# Interface mutations in a minibinder against Enhancer of rudimentary homolog

The target is Enhancer of rudimentary homolog, a small, conserved eukaryotic protein, here in an animal form. The binding site lies mainly on its β-strands and adjoining loops, where aliphatic and aromatic side chains mix with polar groups.

Target sequence: MSHTILLVQPNQRPETRTYSDYESLNECLEGICKIFEEHLKRLHPHDPSITYDISQLFEFIDQLTDLSCLVFQKSYGTYTPHNKDWLKEKIYHMLRKQAGK

Starting sequence of the 85-residue minibinder: MSEEELERRAERLQRKLTERLIRRGLSPSDARRHARELIDAAAQMVREGFSPWEVTVRAKFNIRAFFGQDLLTDEEFDVFLGVPQ

This is the structural model for those sequences.
């Protein structure tokens, strides 16, 4: 499992920058989805269930001023940075696998 | 920022980190090697379009992972990255 740090800047204001850590890349990818799901719950507070297309998630990600991650590589002893597009690709793969494809 | 200016700034930051690693007890050759690897990676992030904040965070986490403490300040990263004070 590779320690993963998620870096988020939701809008243009620098003070909104934050980071959080996860025990693995998979947990980080799921964490991004949870951030989006919490966003949807705030928009629809009376809806008991949340459903969405992957296109809605990707639109949400695209609206963030910045999204990237740092994945720890045990073989090098360093964190490898990955950008928003890389994260979208990994999320797409994860969600396809969960849908039984 | 031009590639030449980026390289000059990287060299200056490498020297600072090298000196601090030597004070921590690393041999001069080990200190130079580690500092080069860390700062070259930071410069590469700049070339790939990562923000100054992302470059700084990544570099600080790697320094902590290798050496167990912070060795460069946010201000020193800001100078390297050209961030206005």
């Amino acid at each position: 499992m590779s320690h993963t740090i998620l870096l988020v800047q939701p809008n243009q204001r620098p003070e909104t920058r934050t980071y959080s850590d996860y025990e693995s890349l998979n947990e980080c990818l799921e964490g991004i989805c949870k951030i989006f799901e919490e966003h949807l719950k705030r928009l629809h507070p009376h809806d008991p269930s949340i459903t969405y297309d992957i296109s809605q998630l990707f639109e949400f990600i695209d609206q963030l001023t910045d999204l990237s991650c740092l994945v720890f590589q045990k073989s090098y002893g360093t964190y490898t940075p990955h950008n928003k597009d890389w994260l979208k690709e990994k999320i797409y793969h994860m969600l396809r696998k969960q849908a039984g494809k | 920022m031009s590639e030449e200016e980026l390289e000059r700034r990287a060299e200056r930051l490498q020297r600072k980190l090298t000196e601090r690693l030597i004070r921590r007890g690393l041999s001069p050759s080990d200190a130079r090697r580690h500092a080069r690897e860390l700062i070259d990676a930071a410069a590469q992030m700049v070339r790939e379009g990562f923000s100054p904040w992302e470059v700084t965070v990544r570099a600080k986490f790697n320094i902590r992972a290798f050496f167990g403490q912070d060795l460069l300040t946010d201000e020193e990263f800001d100078v390297f990255l050209g961030v206005p004070q």

All structures and effects on binding described here come from computation rather than experiment. The binder meets the target chiefly through helix 3 and the loop before it. Each trial mutates the baseline, meaning the best design so far, and is compared with it.

## 1. A65Y

The A65Y mutation is expected to hurt binding. Binder Ala65, in helix 3, only grazes target Phe72, and the tyrosine variant cannot be placed reliably on the target. There may be too little room here for a large ring. The starting design remains the baseline.

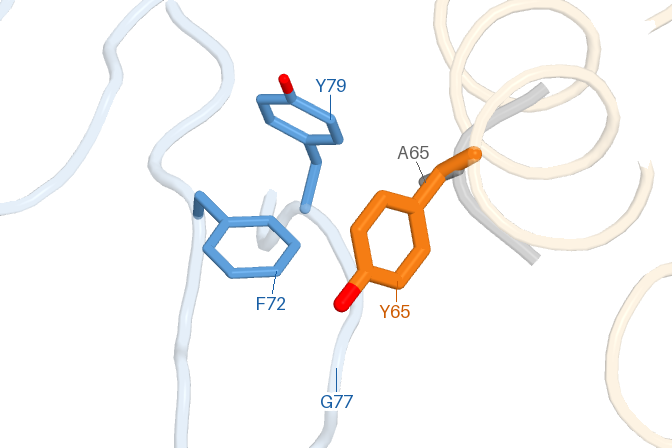
Close-up of A65Y, with the old side chain in gray, the new one in orange, and target Phe72, Gly77 and Tyr79 in blue. These views use one predicted model apiece and draw its polar contacts as dashes; the discussion ignores those that don't recur across predictions.

## 2. W53Y/F61Y

With W53Y/F61Y, predicted affinity decreases sharply. Both positions lie in helix 3, where Trp53 rests against target Leu7, Val8, Arg17 and Thr18, and Phe61 meets target Ile5, Tyr19 and Tyr79. The variant has no dependable binding geometry. A smaller ring at 53 may cover less surface, and a hydroxyl at 61 may be costly to bury, but the two effects cannot be separated. Neither mutation is kept.

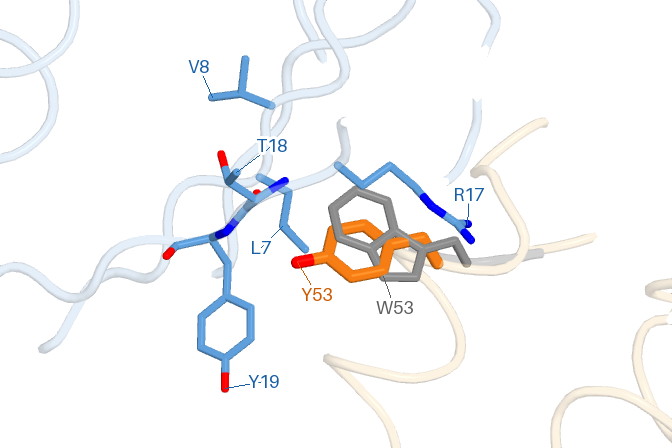
W53Y beside target Leu7, Val8, Arg17, Thr18 and Tyr19.

## 3. W53Y/F66P

The W53Y/F66P variant underperforms by a wide margin in silico. In the baseline, Trp53 spans the target patch around Leu7 and Arg17, while Phe66, further along helix 3, leans on target Thr78. The new contacts are uncertain. Proline lacks a backbone amide hydrogen and could distort the helix, although the loss of tryptophan may matter as much. The pair is dropped.

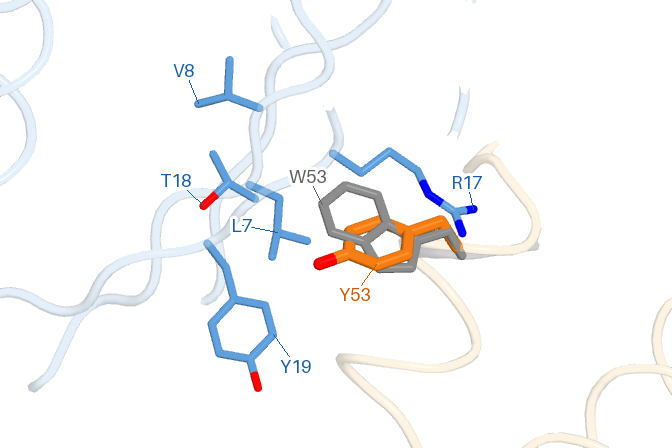
W53Y superimposed on the baseline pose, near target Leu7, Val8, Arg17 and Thr18.

## 4. W53V/A65V

Under W53V/A65V the modelled interface deteriorates severely, and no clear bound arrangement emerges. Valine is probably too short to reach across target Leu7, Val8, Arg17 and Thr18 as binder Trp53 does. At binder position 65, near target Phe72, it also suits a helix less well than alanine. Both mutations are discarded, and neither can be blamed alone.

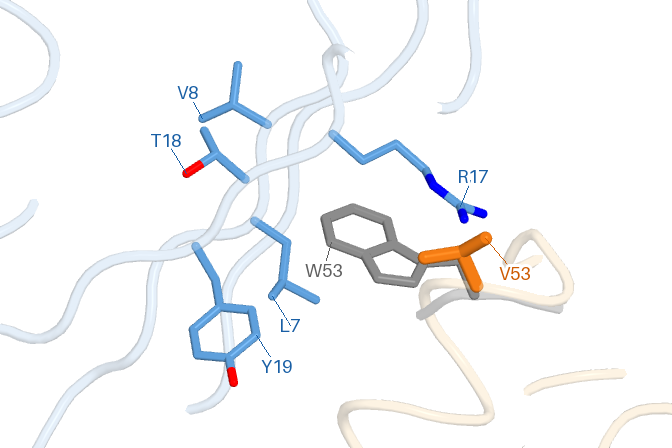
W53V laid onto the baseline pose, with target Leu7, Val8, Arg17 and Thr18.

## 5. F50L

The modelled interaction gets much weaker with F50L. Binder Phe50 sits in the loop before helix 3, against target Ser68, Pro81, His82 and Asn83. Leucine is also hydrophobic, yet the variant's placement is unreliable. This suggests a need for a flat ring, which can stack against proline and histidine. Phe50 stays.

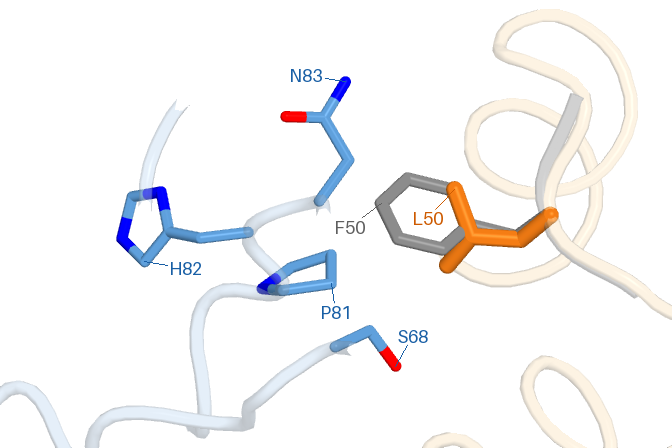
F50L overlaid on the baseline pose, among target Ser68, Pro81, His82 and Asn83.

## 6. V57Y

V57Y is expected to hurt binding greatly. Binder Val57, a helical turn beyond Trp53, makes a compact nonpolar contact with target Leu7. No trustworthy complex is predicted with tyrosine, whose bulk plausibly holds helix 3 away from the target's strands. Valine is retained.

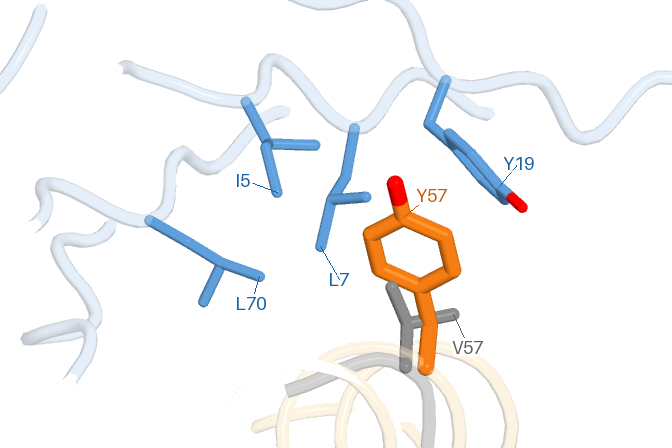
V57Y placed on the baseline pose, with target Ile5, Leu7, Tyr19 and Leu70.

## 7. N62L

Predicted affinity decreases steeply with N62L. From helix 3, Asn62 touches target Thr78 and Tyr79 and forms a hydrogen bond to the latter's backbone. The variant's contacts are unresolved, but leucine, though similar in size, has no side-chain group that can make this bond. It would probably leave a polar backbone group covered and unpaired. The baseline is unchanged.

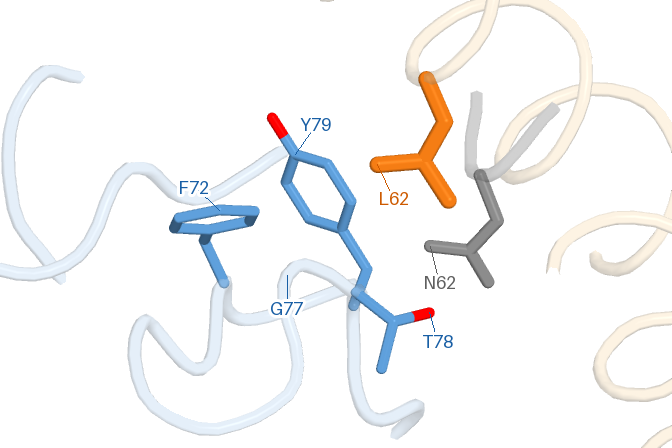
N62L next to target Phe72, Gly77, Thr78 and Tyr79.

## 8. N62L/F66S

The double mutation N62L/F66S strongly underperforms in silico and is set aside. It removes both the amide that bonds to target Tyr79 and the ring that covers target Thr78, leaving the binding mode undefined. Since N62L is already very unfavorable alone, the result says little about serine at binder position 66.

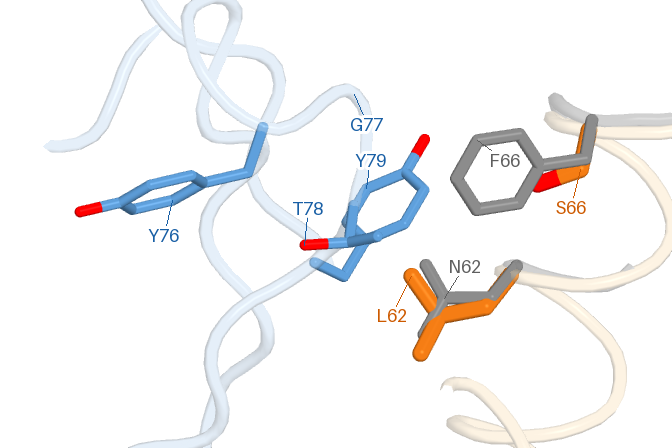
N62L/F66S superimposed on the baseline pose, along target Tyr76, Gly77, Thr78 and Tyr79.

## 9. F66D

With F66D, the modelled interface deteriorates markedly. Binder Phe66 offers target Thr78 a nonpolar surface, whereas aspartate is short, charged and costly to strip of water. That mismatch is a likely cause, though there is no reliable model of the new contacts. The mutation is not adopted.

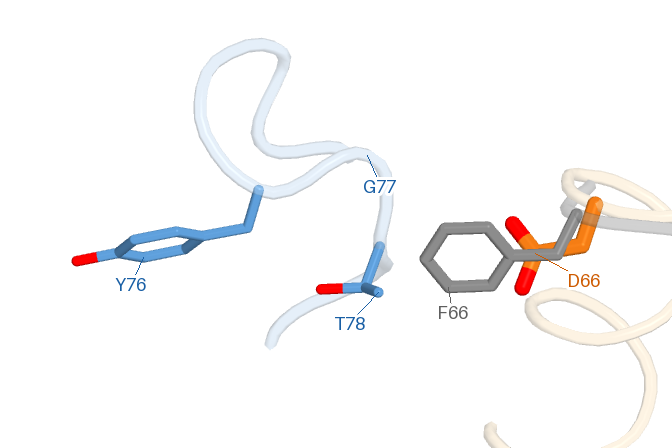
F66D near target Tyr76, Gly77 and Thr78.

## 10. F50T

F50T makes the modelled interaction far weaker, and the binder's position becomes uncertain. Small and partly polar, threonine probably cannot fill the space that binder Phe50 occupies between target Ser68, Pro81, His82 and Asn83. The baseline keeps phenylalanine.

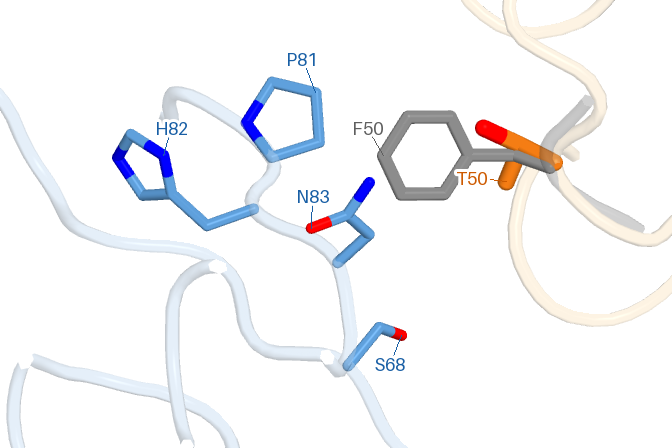
F50T laid onto the baseline pose, beside target Ser68, Pro81, His82 and Asn83.

## 11. F50M

F50M brings a large decrease in predicted affinity and is not retained. Methionine is long, flexible and nonpolar, but yields no convincing replacement for the ring's contacts around target Pro81 and His82. Together with the leucine and threonine variants, this suggests that aromatic shape matters here beyond hydrophobicity.

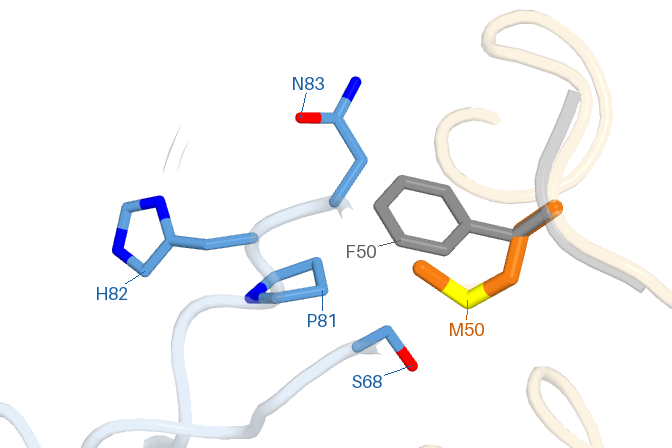
F50M overlaid on the baseline pose, with target Ser68, Pro81, His82 and Asn83.

## 12. N62Y

The N62Y mutation is expected to hurt binding substantially, and its bound geometry is unclear. Tyrosine can form hydrogen bonds, but its hydroxyl lies much further out than the amide of binder Asn62. The site at target Thr78 and Tyr79 appears to need a short polar side chain, which would also explain the leucine result. Asn62 remains.

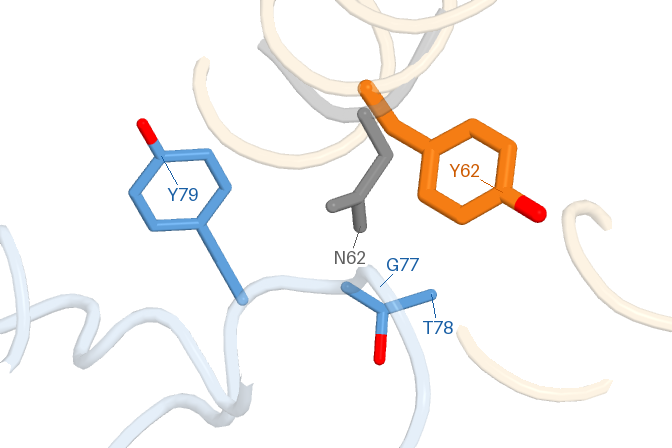
N62Y placed on the baseline pose, near target Gly77, Thr78 and Tyr79.

## 13. F66L

With F66L, predicted affinity increases sharply. Binder Leu66 lies against target Thr78 just as phenylalanine does, and elsewhere binder Glu54 gains a contact with target Asp66. Leucine keeps the nonpolar character that aspartate lacks, while being smaller than phenylalanine and well suited to a helix, so it may let helix 3 settle more comfortably. The contacts alone do not explain the size of the effect. F66L enters the baseline.

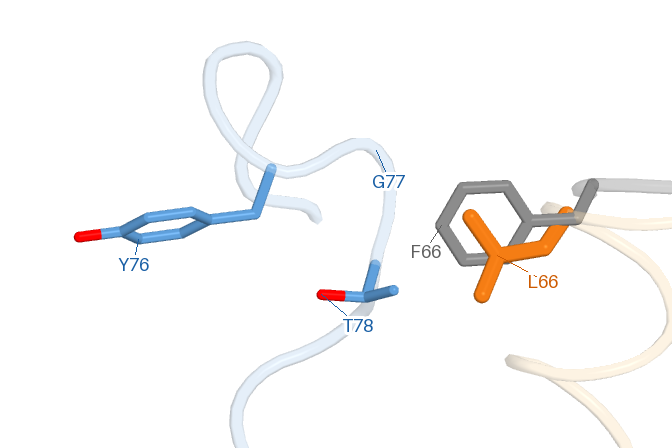
F66L beside target Tyr76, Gly77 and Thr78.

## 14. R58Y

The modelled interface improves when R58Y is added. In helix 3, Arg58 touches target Leu70 and donates a hydrogen bond to the backbone of target Tyr79. Tyrosine gives up that bond, keeps the Leu70 contact and reaches target Pro81, while binder Phe61 also comes against Leu70. Better coverage of this nonpolar patch seems to outweigh the lost bond. The baseline now carries R58Y/F66L.

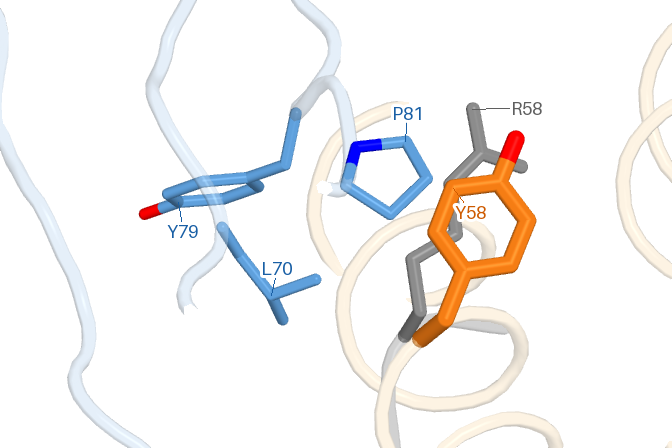
R58Y with target Leu70, Tyr79 and Pro81.

## 15. F50W

F50W leaves predicted affinity essentially unchanged. Tryptophan preserves the loop's contacts with target Pro81, His82 and Asn83, but loses the one with Ser68. This fits a preference for an aromatic ring, although the nonaromatic replacements are compared with an earlier baseline. The larger ring offers no clear advantage, so Phe50 stays.

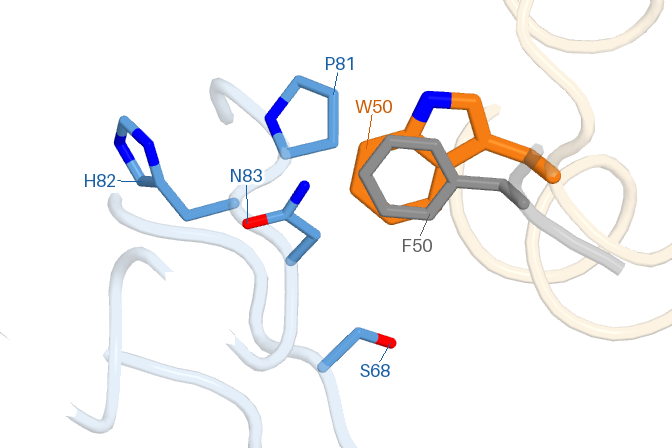
F50W among target Ser68, Pro81, His82 and Asn83.

## 16. Y58G/F61V

The Y58G/F61V variant outperforms the baseline in silico. Binder Gly58 loses tyrosine's contact with target Pro81 and only brushes Leu70. Binder Val61 still meets target Ile5, Leu70 and Tyr79, but no longer reaches Tyr19. That target tyrosine instead gains contacts with binder Trp53 and Val57, including a hydrogen bond with Trp53.

Removing bulk from the middle of helix 3 may allow these neighbors to approach the target more closely. Neither mutation is tested alone, so the gain belongs to the pair, and both are carried forward.

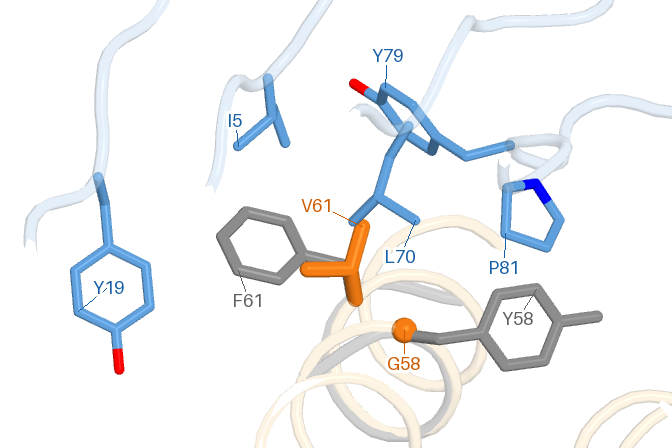
Y58G/F61V with target Ile5, Tyr19, Leu70, Tyr79 and Pro81.

## The best design

The highest-ranked variant carries R58G/F61V/F66L relative to the starting design. It far outperforms the start in silico, and its interface is predicted with confidence.

Final sequence: MSEEELERRAERLQRKLTERLIRRGLSPSDARRHARELIDAAAQMVREGFSPWEVTVGAKVNIRALFGQDLLTDEEFDVFLGVPQ

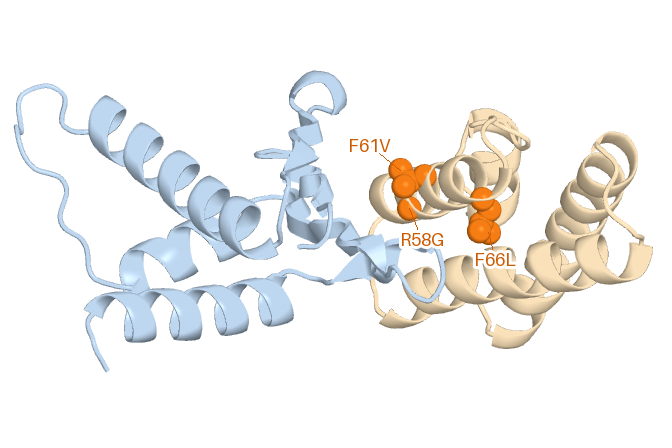
The whole final complex, with the target in pale blue, the binder in pale orange and side chains that differ from the start as orange spheres.

## What the target wants from a binder

The predictions favor a helix laid against the target's strands, with two aromatic anchors near its beginning. Binder position 50 accepts phenylalanine or tryptophan against target Pro81, His82 and Asn83. Binder Trp53 covers target Leu7, Val8, Gln9, Arg17, Tyr19 and Asp66 in the final model. Every variant lacking it fares much worse, though each also carries a second mutation.

Further along the helix, compact nonpolar side chains are favored: Val57 against target Leu7 and Tyr19, Val61 against target Ile5, Leu70 and Tyr79, and Leu66 against target Thr78. At binder position 58, tyrosine is preferred to arginine alongside Phe61, while glycine paired with Val61 does better still.

The best-supported polar feature is the hydrogen bond from binder Asn62 to the backbone of target Tyr79. Binder Ser51 and Glu54 also form hydrogen bonds, to target Asp66 and Ser68 respectively, and binder Met45 touches target Pro81. These three positions are untested, and Glu54 sits close to the like charge of target Asp66.

In the binder, the predictions argue against nonaromatic residues at 50, tyrosine at 57 or 65, leucine or tyrosine in place of Asn62, and aspartate at 66.